Reading a Greasy Patch Ringed by Lysines: A Nanobody on a PIN Domain

Let's begin with a phenylalanine. It sits on a strand of the target, beside a valine and an isoleucine, and together they offer a binder a greasy, partly aromatic surface. Helices next to it add leucines and another valine, and several lysines stand around the edge. So the site is oily in the middle and positively charged at the rim.

The target is a PIN domain-containing protein from Pseudomonadota, possibly one domain of a longer chain. PIN domains are best known as nucleases that cut RNA. Everything said here about structure or binding was computed; none of it was measured at the bench.

Target sequence: MKFNPSHAVVDADVARASGGSDHPISKSSREVLLGIKNCNIEVVFCPILLSEWKKHKSLFATQWLSSMVAKKKFRVIPSNAITTHEIEKAGLSEVDKGVALKDAHVVDIALSTGNFIASNDKTARSVFSNIANVSPLLQDLIWIVPSEDSEKLIAVFSEGGYTPKSWLIRAA

The binder is a nanobody, a single antibody domain that reaches its target mostly through three loops, the CDRs. Residues are numbered sequentially along each chain shown.

Starting binder sequence: QVQLVESGGGLVQPGGRLRLSCAASGFTDSPSYMQWYRQSPGTERELVAAIIDDADIIDYGDSVKGRFTISRDNAKTTVYLEMNSLKPEDTATYYCSAVGRYGTYWGRGTQVTVSS

Predicted starting complex, target first:
């Protein structure tokens, strides 16, 4: 599958982690944001996600978001109940259900716009991978973890090409 | 029940000023992203101005930059549009919009007419 998304959903933990330090997590989080900007990918929010960004975003993420708005590569859409419905059907433990419900709005807007998520939340990613095993709606999600895949992330954004299998929610 | 109610429209001469207000009620949480759009007969709605949070990020349509100012009150229940140096091309119905949790909401609009 070629990697050329038109839209991206970026979780608030990426915005928080993108601070100015040279720590690998901060650096990879900034690299994802810069890659989205430089590839002219539209960033998509729902009201809940935008509120989470307000609470957590670094100065870098604030300046980045301002530039995306100025470039007209910024959109806010409502979420829906599709992901919550899929979570309830998946037969999860109450703990895993709680983990998934916390980020259901992120998945909703990704499903609406092109299936591309960036988030450092590996626990949530693992739970949604399990849901994707029983939910066809989620099987095509692409979920990158900036803190783990910085070299692949840079190469794919710079050169294009195929989506790494490790980015597919099903393969996790 | 979610409502957005615009007020402050009217007839004004070129070069004049108006202040529009949009009162938001019925939201569970105050919307972070609020917008003003306008529409003249026979055209599509166009973005005039947008505000995120407490004016952390503001955007304007190119034709209104430097003349219009968007703001909101401290309680985040009212969004304003200060319109200065008004031109006949600004004649339109002005709509307030907010994206809520379960849908995009629009007010009924307020008419602004700029004419000699």
């Amino acid at each position: 599958m070629k990697f050329n998304p038109s839209h991206a959903v970026v979780d608030a933990d990426v915005a928080r982690a993108s601070g100015g330090s040279d720590h690998p997590i901060s650096k990879s989080s900034r690299e994802v944001l810069l890659g989205i900007k430089n590839c002219n990918i539209e960033v998509v929010f729902c009201p809940i996600l935008l509120s989470e960004w307000k609470k957590h975003k670094s100065l870098f993420a604030t300046q980045w978001l301002s530039s995306m708005v100025a470039k007209k590569k910024f959109r806010v859409i409502p979420s829906n109940a599709i992901t919550t419905h899929e979570i309830e059907k998946a037969g999860l433990s109450e703990v895993d259900k709680g983990v998934a419900l916390k980020d259901a709005h992120v998945v909703d807007i990704a499903l609406s716009t092109g299936n591309f998520i960036a988030s450092n939340d590996k626990t949530a990613r693992s739970v949604f991978s399990n849901i994707a095993n029983v939910s066809p709606l989620l099987q095509d999600l692409i979920w990158i973890v900036p803190s783990e895949d910085s070299e692949k992330l840079i190469a794919v954004f710079s050169e294009g090409g195929y989506t790494p299998k490790s980015w597919l929610i099903r393969a996790a | 029940q979610v409502q957005l109610v615009e007020s402050g429209g009217g007839l004004v001469q070129p070069g004049g000023r108006l202040r529009l207000s949009c009162a938001a009620s019925g939201f569970t949480d105050s919307p972070s992203y609020m917008q003003w759009y306008r529409q003249s007969p026979g055209t599509e709605r166009e973005l005039v101005a947008a505000i995120i949070d407490d004016a952390d990020i503001i955007d304007y349509g190119d034709s209104v930059k430097g003349r219009f100012t968007i703001s909101r009150d401290n309680a985040k229940t009212t969004v304003y549009l200060e319109m200065n140096s008004l031109k006949p091309e600004d004649t339109a119905t002005y709509y307030c919009s907010a994206v809520g949790r379960y849908g995009t909401y629009w007010g009924r609009g307020t008419q602004v007419t700029v004419s000699s």

In the starting model, the binder's Tyr33 and Ile52 lay against the target's Phe74, and Tyr33 also met Val76. Ile57 sat among Leu65, Ser66 and Val69. Asp59 paired with Lys72, and Val99 covered Pro47, Val76, Ile77 and Pro78. Arg101 packed on Ile48 and hydrogen-bonded through its backbone to Ser79. Each variant below was built on the best design up to that point, which I'll call the baseline. Do pause after each mutation and make your own guess.

The first variant carried Ser32→Asn, in the first CDR. Serine is small, and here it touched only the target's Leu50. If we introduce Ser32→Asn, what we will see is much tighter binding, according to the prediction, so this variant became the baseline. Asn32 packed on Pro47 and Leu50 and hydrogen-bonded to Ser51 and to the backbone of Pro47, while Ile57 lost its contact with Ser66. Probably the longer, still polar side chain could reach partners that serine could not.

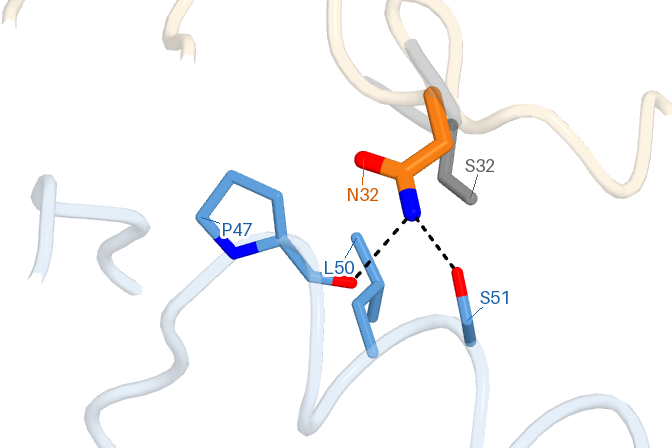
The Ser32→Asn mutation in close-up, with the old side chain gray, the new one orange, and the target's Pro47, Leu50 and Ser51 blue. Dashes in these pictures mark polar contacts in a single prediction; some don't hold up in repeat predictions, and the text doesn't count them.

Next door, also in the first CDR, came Tyr33→Ile. The tyrosine lay against the target's Phe74 and Val76. In the Tyr33→Ile variant, the predicted interaction with the target was severely weakened, and the baseline stayed put. The model gave no reliable placement for Ile33, so we can't list new contacts. A fair inference is that isoleucine, though greasy, lacks the aromatic ring that suited Phe74.

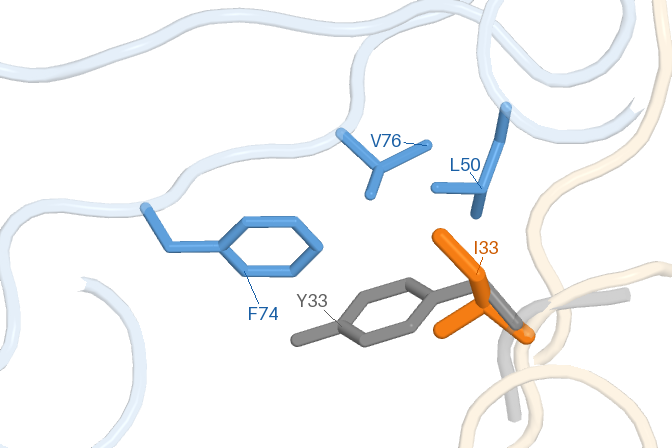
The Tyr33→Ile mutation laid onto the earlier design's pose, near the target's Leu50, Phe74 and Val76.

Then we moved to the third CDR, for Tyr102→Gln. Tyr102 packed on the target's Asn80. Consequence of Tyr102→Gln: weakened binding, as predicted, and the baseline was kept. Gln102 made only marginal contact with Pro78, and neighboring Arg101 lost one of its backbone hydrogen bonds to Ser79. Glutamine has no ring, so it likely offered less surface for packing here.

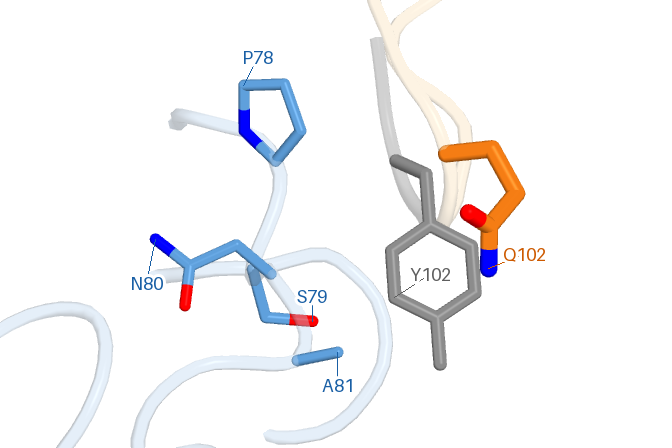
The Tyr102→Gln mutation, shown with the target's Pro78, Ser79, Asn80 and Ala81.

Back in the first CDR, the next variant carried Asn32→Phe. This was the asparagine now in the baseline, packed on Pro47 and Leu50 and hydrogen-bonded to Ser51 and the backbone of Pro47. The sequence containing Asn32→Phe was predicted to bind the target far more loosely, and it was not carried forward. Phe32 had no dependable position in the model. Its side chain cannot hydrogen-bond, which may be why it was a poor stand-in for asparagine.

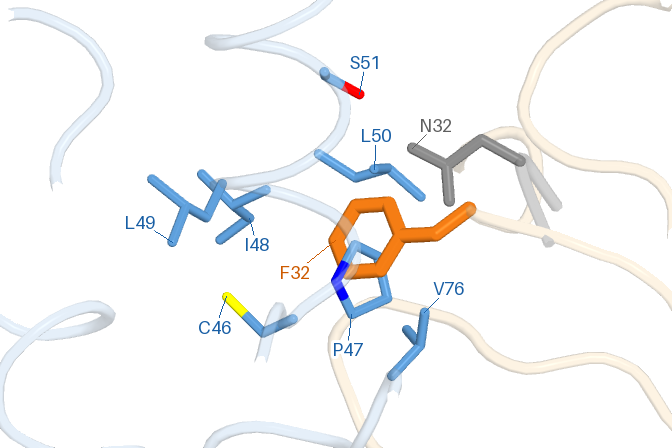
The Asn32→Phe mutation laid onto the earlier design's pose, with Pro47, Leu50 and Ser51 among the target residues drawn.

In the second CDR we had Asp53→Ile. In the baseline Asp53 was only just within reach of the target's Lys54. Predicted binding to the target after Asp53→Ile: greatly reduced, and the baseline was unchanged. No trustworthy pose came out for Ile53. Part of the reason may be that isoleucine put an uncharged, nonpolar side chain beside a lysine.

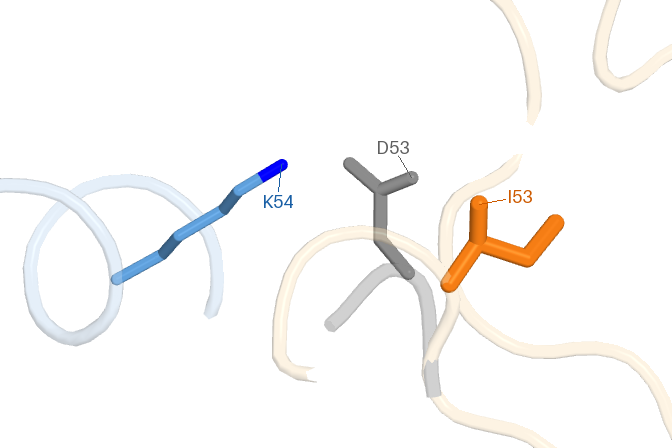
The Asp53→Ile mutation laid onto the earlier design's pose, with the target's Lys54.

The following variant carried three mutations at once: Ile57→Asn in the second CDR, and Arg101→Glu and Tyr102→Thr in the third. Ile57 packed on Leu65 and Val69; Arg101 packed on Ile48 and held Ser79 through its backbone; Tyr102 packed on Asn80. The predicted affinity conferred by this trio trailed that of the baseline by a wide margin, so the baseline stood. None of the three new residues could be placed with confidence. Asparagine is a polar swap in a greasy pocket, which may have hurt, but the three effects can't be separated.

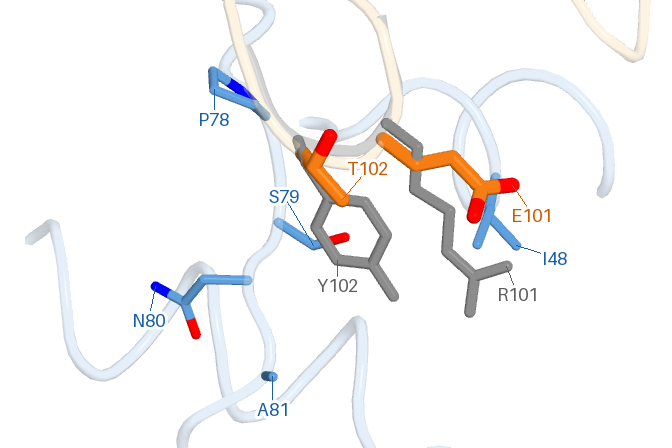
The Arg101→Glu and Tyr102→Thr mutations, with the target's Ile48, Pro78, Ser79, Asn80 and Ala81.

Another trio followed: Tyr33→Phe in the first CDR, with Asp56→Tyr and Asp59→Leu in the second. Tyr33 touched Phe74 and Val76, Asp56 had no steady partner, and Asp59 packed on Val69 and paired with Lys72. If we introduce these three together, what we will see, by prediction, is looser binding; the baseline remained. Yet there were gains. Tyr56 packed on Lys54 and Lys57 and hydrogen-bonded to Lys57, Leu59 met Val69 and Phe74, Ile57 also reached Phe74, and the binder's Asp62 took up the charge pairing with Lys72. Phe33 kept Val76 but lost Phe74. The contacts alone don't explain the result.

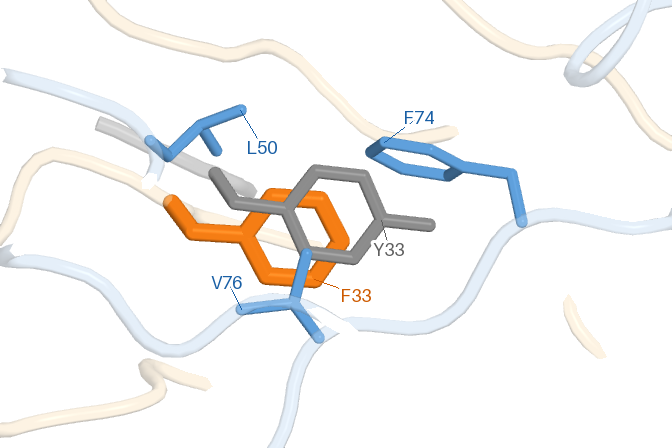
The Tyr33→Phe mutation, with the target's Leu50, Phe74 and Val76.

Position 32 came round again with Asn32→Glu. The asparagine still had its packing on Pro47 and Leu50 and its hydrogen bonds to Ser51 and the Pro47 backbone. In the Asn32→Glu variant, the interaction with the target was weakened, again as a prediction, and the baseline held. Glu32 formed a salt bridge with the target's Lys54, but the asparagine's contacts were gone. One new charge pair apparently did not make up for them.

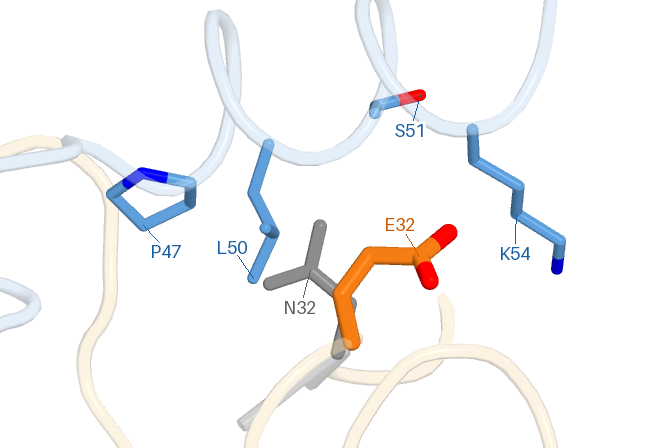
The Asn32→Glu mutation, with the target's Pro47, Leu50, Ser51 and Lys54.

In the third CDR, the next variant carried Gly103→Arg. Gly103 just grazed the target's Pro78. Consequence of Gly103→Arg: greatly strengthened binding, at least as computed, and this became the new baseline. Arg103 itself still only grazed Pro78. Elsewhere, the binder's Asp56 now made a salt bridge with Lys54. That pairing may have helped, but the contacts don't really account for so large a change.

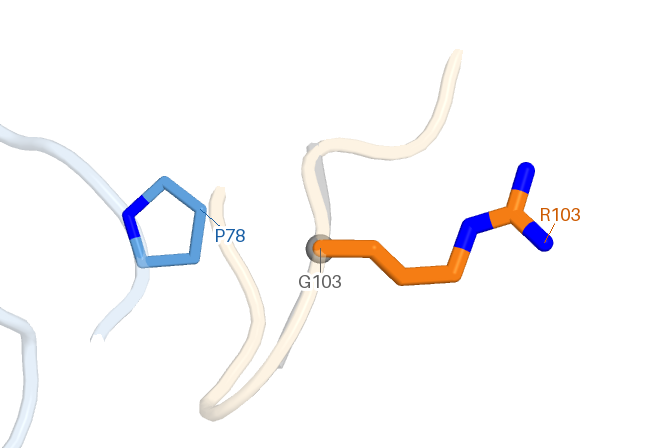
The Gly103→Arg mutation, with the target's Pro78.

The second CDR then gave us Ile58→Thr. Ile58 sat at the margin of the interface, with a faint contact to Val69. The sequence containing Ile58→Thr was predicted to bind the target with essentially unchanged tightness, and the baseline was retained. Thr58 kept that same faint contact, while Asp56 lost its salt bridge with Lys54. A side chain this peripheral probably matters little.

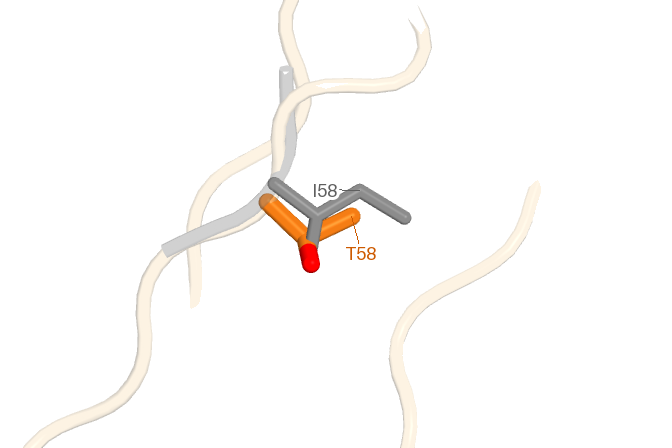
The Ile58→Thr mutation, where no target residue is close enough to be drawn.

Tyr33→Ile returned, now on the baseline carrying Asn32 and Arg103. Tyr33 was still lying against Phe74 and Val76. Predicted binding to the target after Tyr33→Ile: sharply reduced, and the baseline stayed as it was. Once more Ile33 found no settled position. The same inference fits: a greasy side chain without a ring seems a poor substitute here.

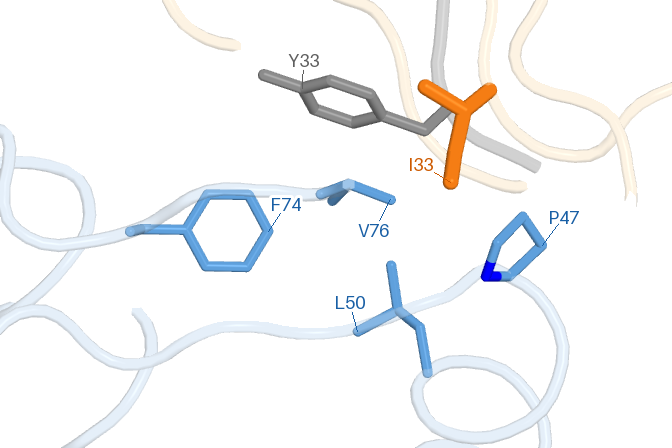
The Tyr33→Ile mutation on the later baseline, with the target's Pro47, Leu50, Phe74 and Val76.

Three third-CDR mutations came next: Gly100→Arg, Tyr102→Phe and Arg103→Gln. Gly100 lightly touched Pro47 and Pro78, Tyr102 packed on Asn80, and Arg103 grazed Pro78. The predicted affinity conferred by this set trailed that of the baseline by a large margin, and the set was dropped. None of the new side chains had a credible pose. Arginine is far bulkier than glycine and may have crowded the loop, though the variant can't single out one culprit.

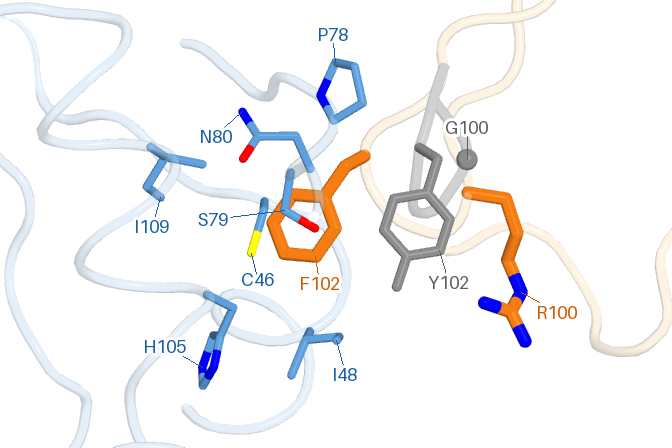
The Tyr102→Phe and Gly100→Arg mutations laid onto the earlier design's pose, with Ile48, Pro78, Ser79 and Asn80 among the target residues drawn.

Another variant spanned all three loops: Asn32→Arg, Asp56→Ser and Arg101→Gly. Asn32 packed on Pro47 and Leu50 and hydrogen-bonded to the Pro47 backbone, Asp56 paired with Lys54, and Arg101 packed on Ile48 and bonded to Ser79 through its backbone. If we introduce all three, what we will see is far looser binding, so the prediction goes, and the baseline survived. The model was unsure of all three replacements. Arg32 would bring positive charge toward a lysine-rich site, a plausible but unisolated problem.

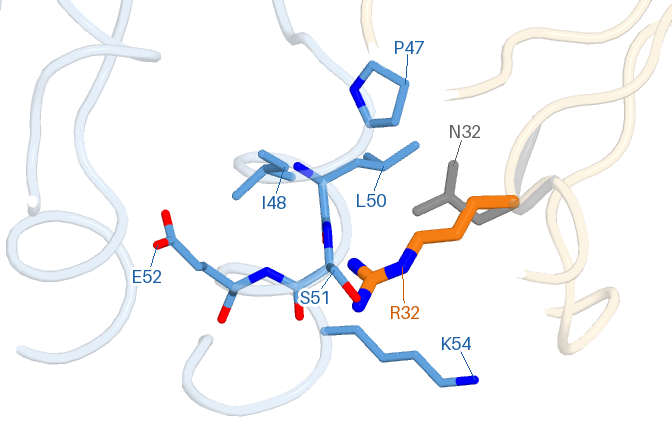
The Asn32→Arg mutation laid onto the earlier design's pose, with Pro47, Leu50, Ser51 and Lys54 among the target residues drawn.

Then came Asp53→Tyr and Asp59→Phe in the second CDR, with Arg103→Val in the third. Asp53 packed on Lys54, Asp59 packed on Val69 and paired with Lys72, and Arg103 grazed Pro78. In this triple variant, the predicted interaction with the target was strengthened, and it became the baseline. Tyr53 packed on Leu50, Lys54 and Lys57 and hydrogen-bonded to the Leu50 backbone. Phe59 packed on Val69 and Lys72, and Val103 still grazed Pro78. Asp54 now paired with Lys54 and Asp62 with Lys72, while Asn32 lost its contacts with Pro47 and Asp56 its salt bridge. The added aromatic surface probably helped, though no single mutation can claim the gain.

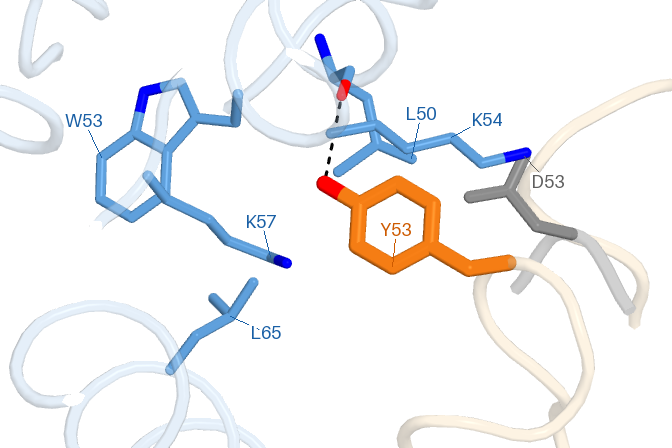
The Asp53→Tyr mutation, with the target's Leu50, Trp53, Lys54, Lys57 and Leu65.

The next variant carried Tyr33→Asn, at the tyrosine still resting on Phe74 and Val76. In the Tyr33→Asn variant, the interaction with the target was drastically weakened, by prediction, and the baseline was left in place. Asn33 had no convincing pose. Asparagine is polar and has no ring, a likely mismatch for that greasy strand.

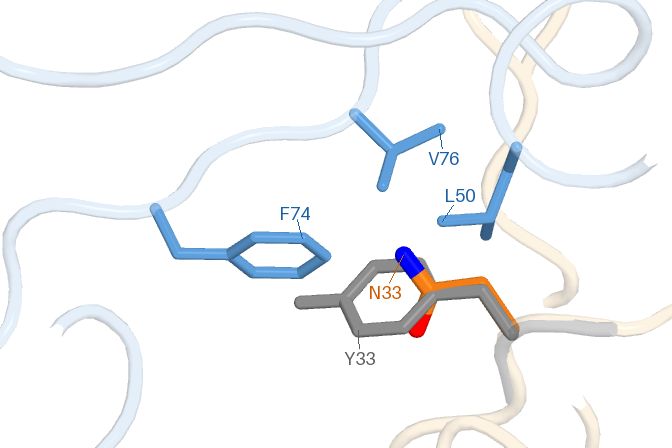
The Tyr33→Asn mutation laid onto the earlier design's pose, with the target's Leu50, Phe74 and Val76.

That was the last variant, so the overall best is the triple variant with Tyr53, Phe59 and Val103, which also keeps Asn32 from the first. Its predicted binding is far stronger than the starting design's, and its modelled interface is a confident one.

Final binder sequence: QVQLVESGGGLVQPGGRLRLSCAASGFTDSPNYMQWYRQSPGTERELVAAIIYDADIIFYGDSVKGRFTISRDNAKTTVYLEMNSLKPEDTATYYCSAVGRYVTYWGRGTQVTVSS

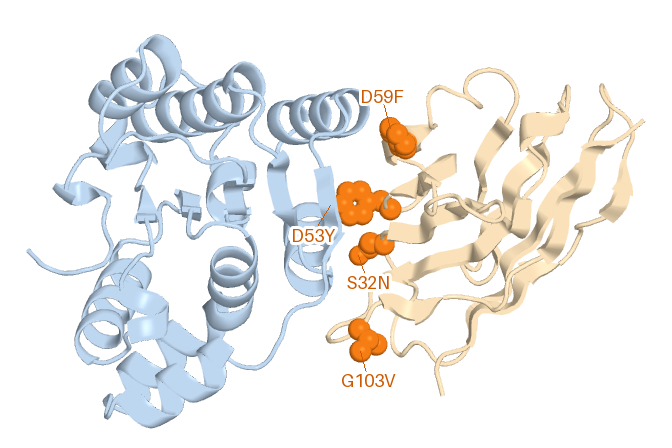
The whole final complex, with the target pale blue, the binder pale orange, and the side chains that differ from the start as orange spheres.

So what does this target want, as far as the predictions go? At position 33 they favor tyrosine against Phe74 and Val76: isoleucine and asparagine each failed alone, and phenylalanine appeared only in a weaker trio. At 32 they favor asparagine, a mid-sized polar side chain, over serine, phenylalanine or glutamate; arginine was seen only in a losing group. At 53, avoid isoleucine; tyrosine looks good, though it arrived in company.

Position 59 can be aromatic if Asp62 is there to pair with Lys72, again a lesson from a combination. Keep acidic residues near the lysine rim, but not at the expense of a well-fitted contact, as Glu32 showed. At 102, tyrosine is preferred to glutamine. Keeping Ile57 in its greasy pocket, Arg101 beside Ile48 and Ser79, and Gly100 small is sensible, though those positions changed only in groups. Val99 and Ile52 make greasy contacts too, but were never varied. Position 58 looks tolerant, and 103 remains a puzzle: arginine helped alone, valine came with a later gain, and neither did more than graze the target.